The target is a MarR family transcriptional regulator from Deferribacterales.

Target sequence: MYDNEHLCMDLILNIRKINRLLDKYTKYLNQKYNITLPQLICLYEIKKERSINLTELTRHVNLNNSAITGIIDRLEMKGYVQRVKSGQDRRIINIELTEKGIDFVDRSFQVLEEDCFFEKNKFDEQAIIDLIKSIHKITDSIDPEVKKMKIN

Starting binder sequence: PSAAELVAEALATGDDDARSAALDAVIEFANSATPESGERLIREIKRGARERGVELTPERKELIGDLVVDEFADYAPPDVVDAVTATHDEVIDQ

Co-folded model of the target and the binder:
């Protein structure tokens, strides 16, 4: 186990490495599927919930509120989502996948299994689950002052 | 070339290489953007499109949202994203 003196820096360096790889993956998704990563994240959450309003979606995807509306507008223009009135409260507008959106998401998830960010033969579901839990602990531990920092 | 010029070129050509170059430039720009520079980026994109004789069709407006607003949502602080989104809604999406 590493000396505590170096753990924070080692974590930061490895997060930077992952970020650079995610940037490459973002360009790949854009080129191959004409979709942005924020759009795909929204589609994933809408599929999970079947029907979700913008406030709830924002909570689930951890994206800026003002950006979510534009993302949904563009997904609607692409024909992947639709706004529908809630059956319980007609004043509430929910977001649902269209038939085209369901087909796209199902194909995209199959492709993510085939073009997975991780190598398939090194994919261990339990190890990934444990990693997700560890990532949650890390994000919960981030100093609130760092979260509020403005970076020029 | 500036991020705005690269986005305007991607709008004009629609070509994958231009789109990729624009994405790289916007990601780098967003990492250090302020509310003011983000707003300026949007206005400069519109000017760059006009200078190239490019009409902002619904498809091109969608591309600006994909290349700029979505990337700011991923990389920029909340106040910068708010400013870019508001400017995009006012200037591009009318």

All structures and binding outcomes here are computed predictions, not measurements.

What happens when D66W puts a tryptophan on helix 4 of the binder?

Result: Predicted affinity is far lower than for the starting design, which remains the baseline. Binder D66 rests against target T36, hydrogen bonds to Q39 and forms salt bridges with R74 and K78. The variant has no reliable bound arrangement, but a bulky, uncharged ring probably suits this polar, positive patch poorly.

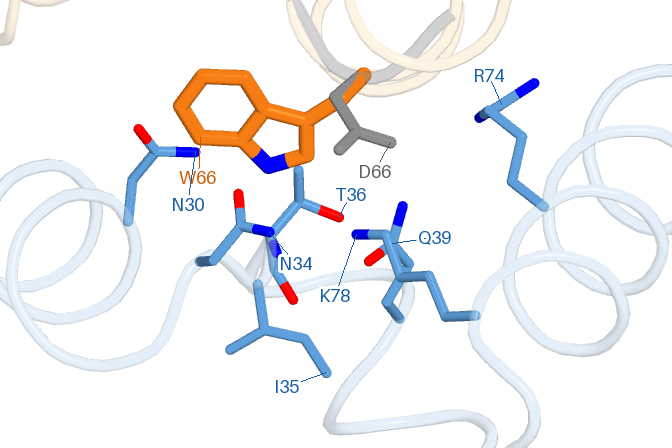
D66W is overlaid on the baseline pose near target T36, Q39, R74 and K78, with the old side chain gray, the new one orange and target residues blue. The close-ups each come from a single predicted structure, whose polar contacts are dashed; only those that persist from model to model count as bonds in the text.

How does the smaller D66T fare, paired with V69E on the same helix?

Result: The pair is expected to reduce affinity, and its placement on the target is uncertain. Threonine cannot reproduce the salt bridges of binder D66, while V69, which only grazes target R74, becomes charged. Either mutation could be responsible.

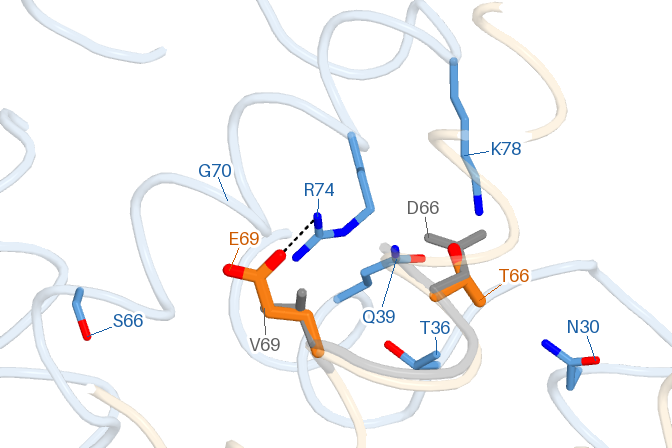
D66T and V69E are shown with target T36, Q39, R74 and K78.

What about S32V on helix 2 together with G65D on helix 4?

Result: Predicted affinity is much lower. Binder S32 has no lasting target contact, and G65 merely brushes target R74. With no dependable model of the new complex, these sparse contacts leave the loss unexplained.

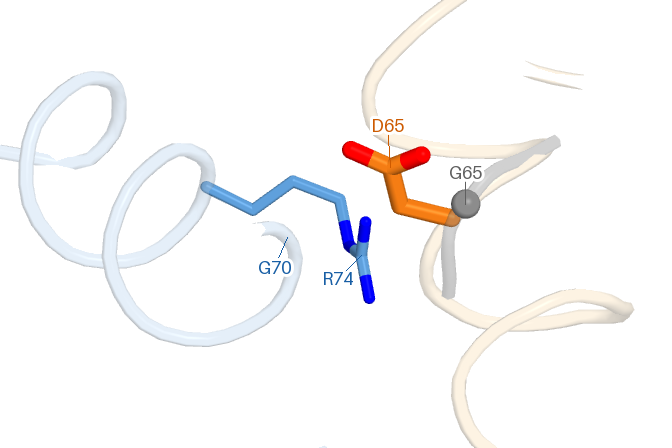
G65D is overlaid on the baseline pose beside target G70 and R74.

Does R19H, on helix 2, make a difference?

Result: Expected affinity is about the same, and the baseline stands. Binder R19 hydrogen bonds to target N30 and N34, whereas histidine simply leans on N30. Binder D24 also stops packing against target K27. The arginine's hydrogen bonds appear dispensable.

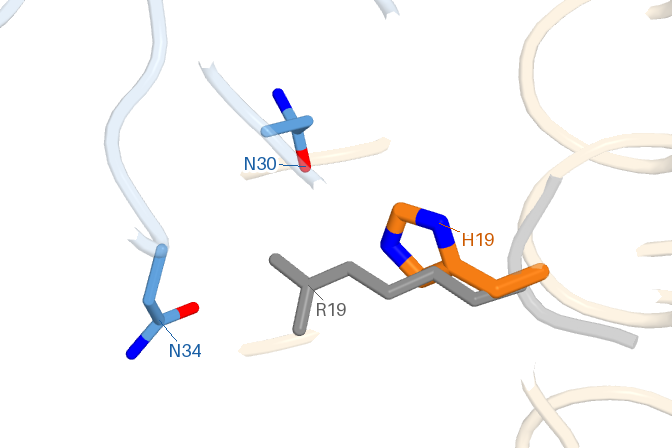
R19H is shown with target N30 and N34.

One turn along, what does L23T do?

Result: Predicted affinity hardly moves, so leucine stays. Binder L23 lies against target K27, while the shorter threonine finds no stable partner. Packing also disappears between binder D24 and target K27, and between binder Y75 and target D23, suggesting that this region tolerates some loosening.

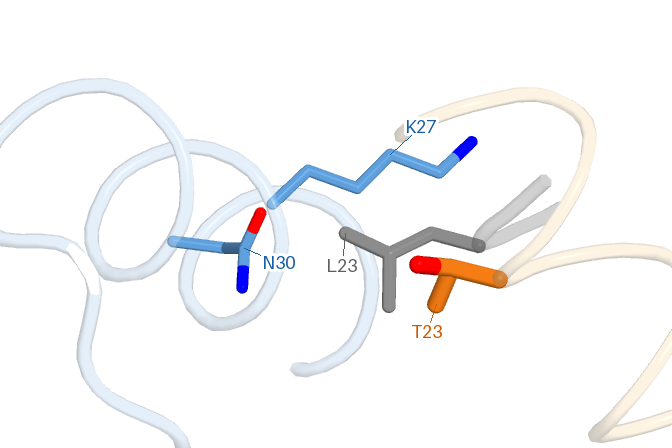
L23T is shown with target K27 and N30.

Suppose E62V replaces an acid on helix 4 with a small hydrophobic residue?

Result: This mutation is expected to enhance affinity, and it enters the baseline. Binder E62 packs against target R74 and K78 and forms a salt bridge with K78. Valine gives up that bridge and sits against target R74 and M77. Elsewhere, binder Y75 loses its packing with target D23, and binder D82 its hydrogen bond to target N64. Nonpolar contact with the methionine and the arginine's hydrocarbon stem may outweigh these losses.

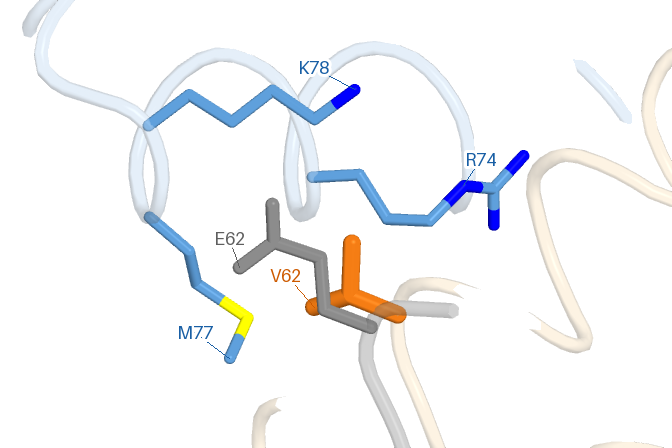
E62V is shown with target R74, M77 and K78.

What follows when A73L enlarges a side chain on helix 4?

Result: Predicted affinity is essentially unchanged, and the mutation is not kept. Alanine just reaches target L63 and A67, while leucine nestles against P38, A67 and I71. Binder D70 also gains contact with target P38, and binder D82 regains its bond to target N64. Extra contacts need not mean tighter predicted binding.

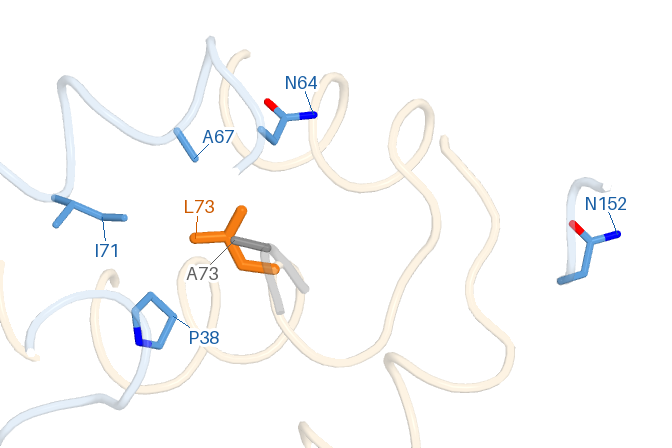
A73L is shown with target P38, A67 and I71.

On helix 5, what is the effect of P78N?

Result: Predicted affinity is higher, making this variant the baseline. Proline only skims target N64, but asparagine hydrogen bonds to it, and the bond from binder D82 to the same residue returns. The amide plausibly helps by offering a polar partner that proline's ring cannot.

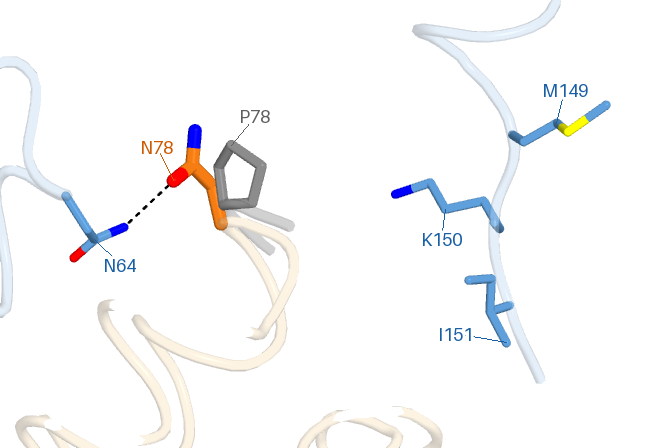
P78N is shown with target N64, M149, K150 and I151.

How does trimming a helix 4 leucine with L67A turn out?

Result: It is expected to reduce affinity sharply. Binder L67 has only marginal contact with target N30, and alanine has no persistent contact at all. So small a change hardly explains the outcome; the leucine may instead support the binder's own fold.

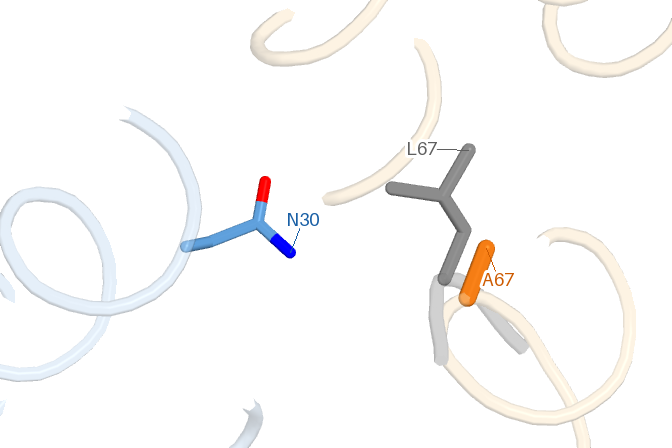
L67A is shown with target N30.

What if N31K on helix 2 accompanies E71Q on helix 4?

Result: Predicted affinity is higher, and both mutations join the baseline. Binder N31 has no regular partner, whereas lysine forms a salt bridge with target D23, despite lying near the positive R20. Binder E71 lightly touches target T26, and glutamine extends that faint contact to N30 and T36. Binder Y75 packs against target D23 again, although binder E28 now sits near that like charge and binder D66 loses its bridge to target R74. The new salt bridge and the removal of an acid could each contribute, but neither is tested alone.

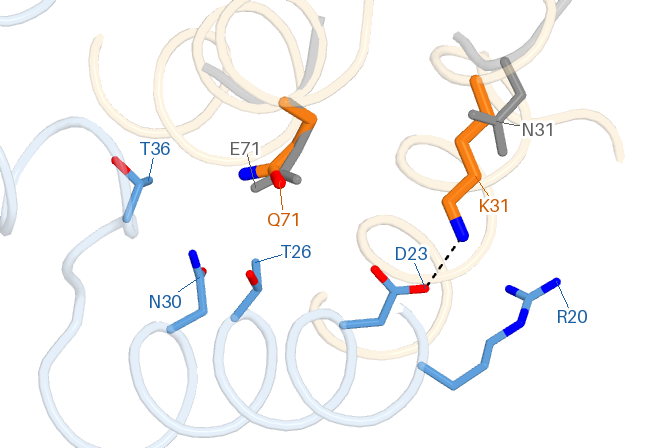
N31K and E71Q are shown with target R20, D23, T26, N30 and T36.

What comes of combining D74E and Y75A at the end of helix 4?

Result: Expected affinity stays level, and neither is retained. Binder D74 rests on target P38, while glutamate only grazes L37 and P38. Alanine loses the tyrosine's hydrogen bond and packing with target D23. Binder I27 gains contact with target D23 and T26, which may compensate.

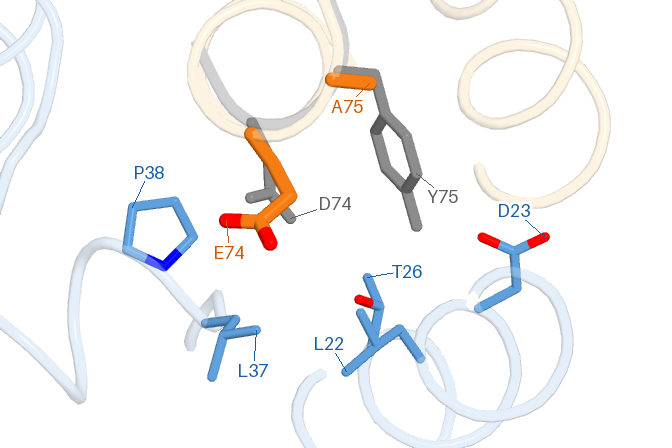
D74E and Y75A are shown with target D23, T26, L37 and P38.

And A73G with Y75F, in the same stretch?

Result: Predicted affinity is lower. Glycine loses alanine's light contact with target L63 and A67, and phenylalanine still lies against target D23 but cannot hydrogen bond to it. Since the previous variant tolerates losing the tyrosine, glycine's tendency to loosen helices is a reasonable suspect, though it is not isolated here.

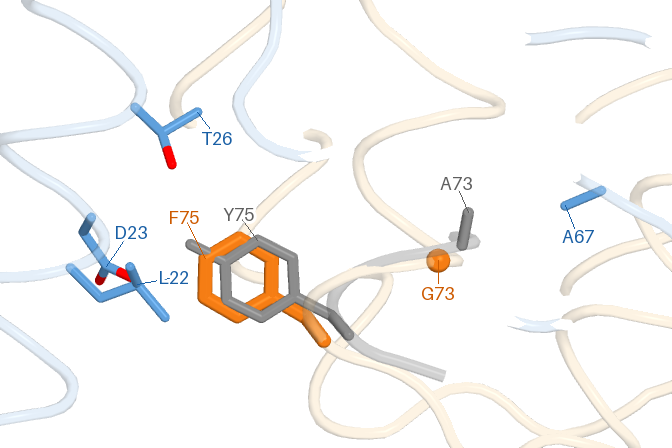
A73G and Y75F are shown with target L22, D23, T26 and A67.

How does the binder respond to D70I on helix 4 plus D82E on helix 5?

Result: A large reduction in affinity is predicted, with no trustworthy bound structure. In the baseline, binder D70 packs against target T36, hydrogen bonds to T36 and Q39, and forms a salt bridge with R74. Binder D82 hydrogen bonds to target N64 and S66. Isoleucine removes a polar group and glutamate lengthens one, so either network could be upset.

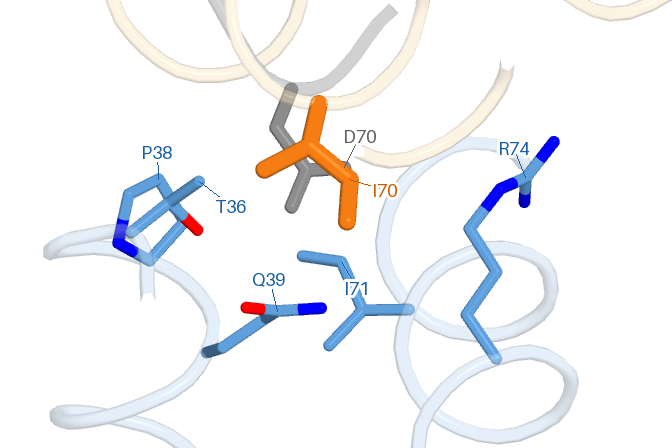
D70I is shown with target T36, P38, Q39, I71 and R74.

Back at binder position 62, what does V62R bring?

Result: Predicted affinity is lower. Arginine keeps valine's contact with target M77 but not with R74, although binder D66 recovers its bridge to target R74. A positive charge near target R74 and K78 is probably unwelcome, and compact valine seems to fit better than a long side chain of either charge.

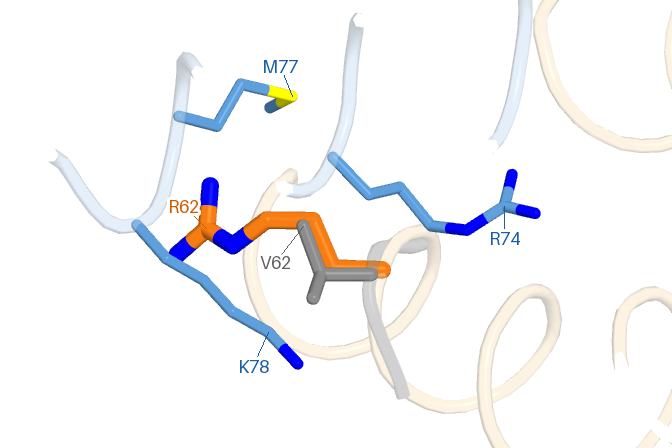
V62R is shown with target R74, M77 and K78.

What if G65W and D70L make helix 4 more hydrophobic?

Result: Together they are expected to reduce affinity greatly. Tryptophan lies against target G70 and R74, where glycine made little contact. Leucine packs against target T36, Q39 and I71 but lacks the aspartate's hydrogen bonds and salt bridge. Among other shifts, binder S20 meets target Q31, binder D93 bridges to target R74, and binder D66 leaves target T36. The new contacts apparently cannot replace the polar network, though this pair alone cannot assign blame.

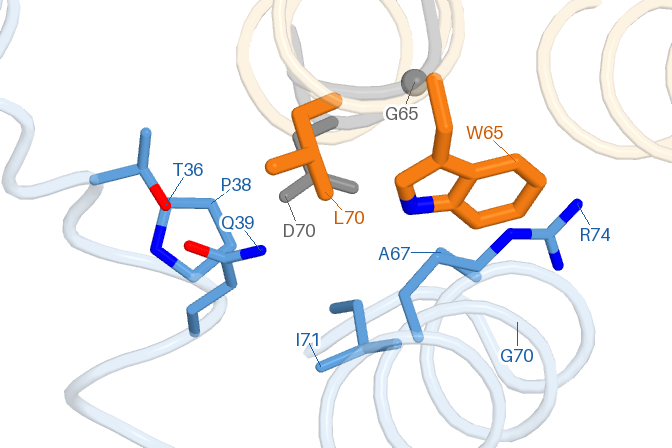
G65W and D70L are shown with target T36, Q39, G70, I71 and R74.

What does D70L do by itself?

Result: Predicted affinity is far lower, and the binder cannot be placed with confidence. This substitution is therefore damaging without G65W. Every variant with a hydrophobic residue here fares badly, suggesting that target T36, Q39 and R74 need the carboxylate as a partner.

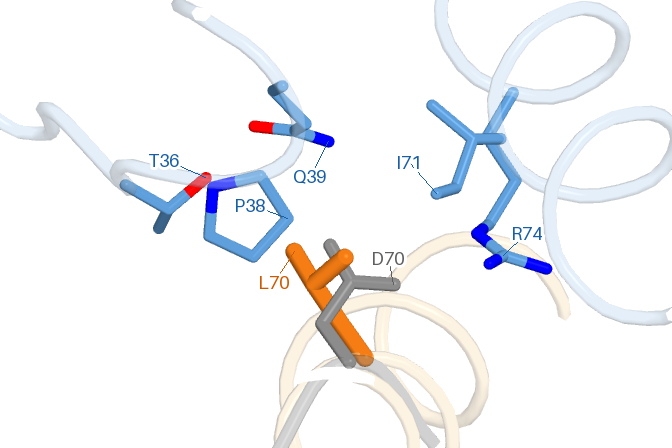
D70L is shown with target T36, P38, Q39, I71 and R74.

How does an aromatic ring on helix 4, through L67F, compare with leucine?

Result: Expected affinity is much lower. Both side chains scarcely reach target N30, while binder D66 trades its packing with target T36 for a bridge to R74. These contacts explain little. Since both smaller and larger replacements do poorly, leucine's shape may hold the binder's helices in position.

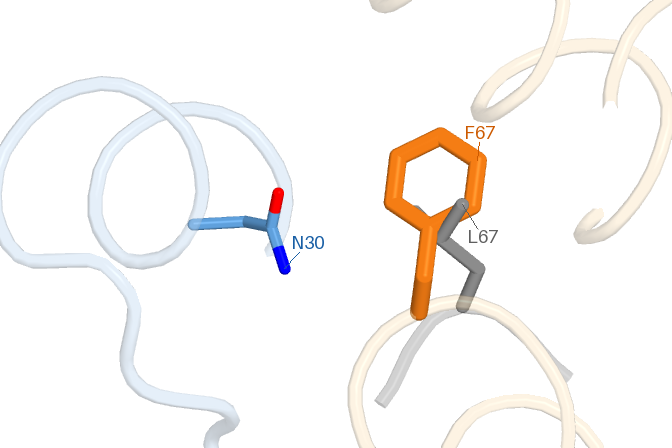
L67F is shown with target N30.

The best design overall carries N31K, E62V, E71Q and P78N. Its predicted affinity is far higher than that of the start, and its interface is modelled with confidence.

Final binder sequence: PSAAELVAEALATGDDDARSAALDAVIEFAKSATPESGERLIREIKRGARERGVELTPERKVLIGDLVVDQFADYAPNDVVDAVTATHDEVIDQ

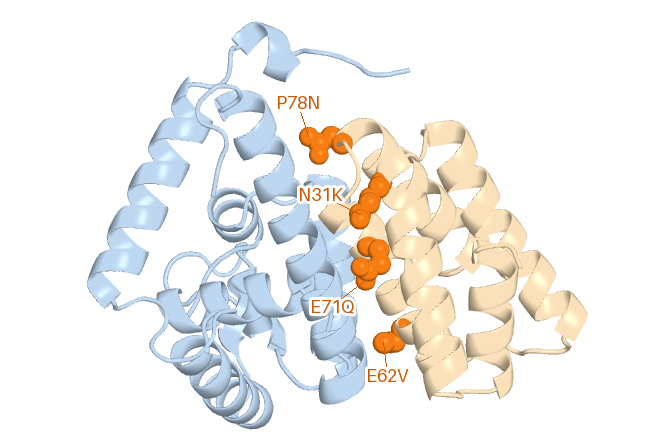
The final complex shows the target in pale blue and the binder in pale orange, with side chains that differ from the start as orange spheres.

What, then, does this target want from a binder? The predictions favor an acidic center on helix 4, with binder D66 and D70 facing target T36, Q39, R74 and K78. Beside it, they favor a compact nonpolar residue at binder position 62, against target R74 and M77. On helix 5, they favor asparagine at position 78, which joins binder D82 in hydrogen bonding to target N64. Binder K31, opposite target D23, and binder Q71 are supported as a pair.

The predictions also favor keeping binder L67, despite its slight target contact, while positions 19, 23, 74 and 75 allow some latitude and position 73 accepts leucine. They argue against hydrophobic replacements for the central aspartates, against arginine at binder position 62, and against the pairs S32V with G65D, D66T with V69E, and A73G with Y75F.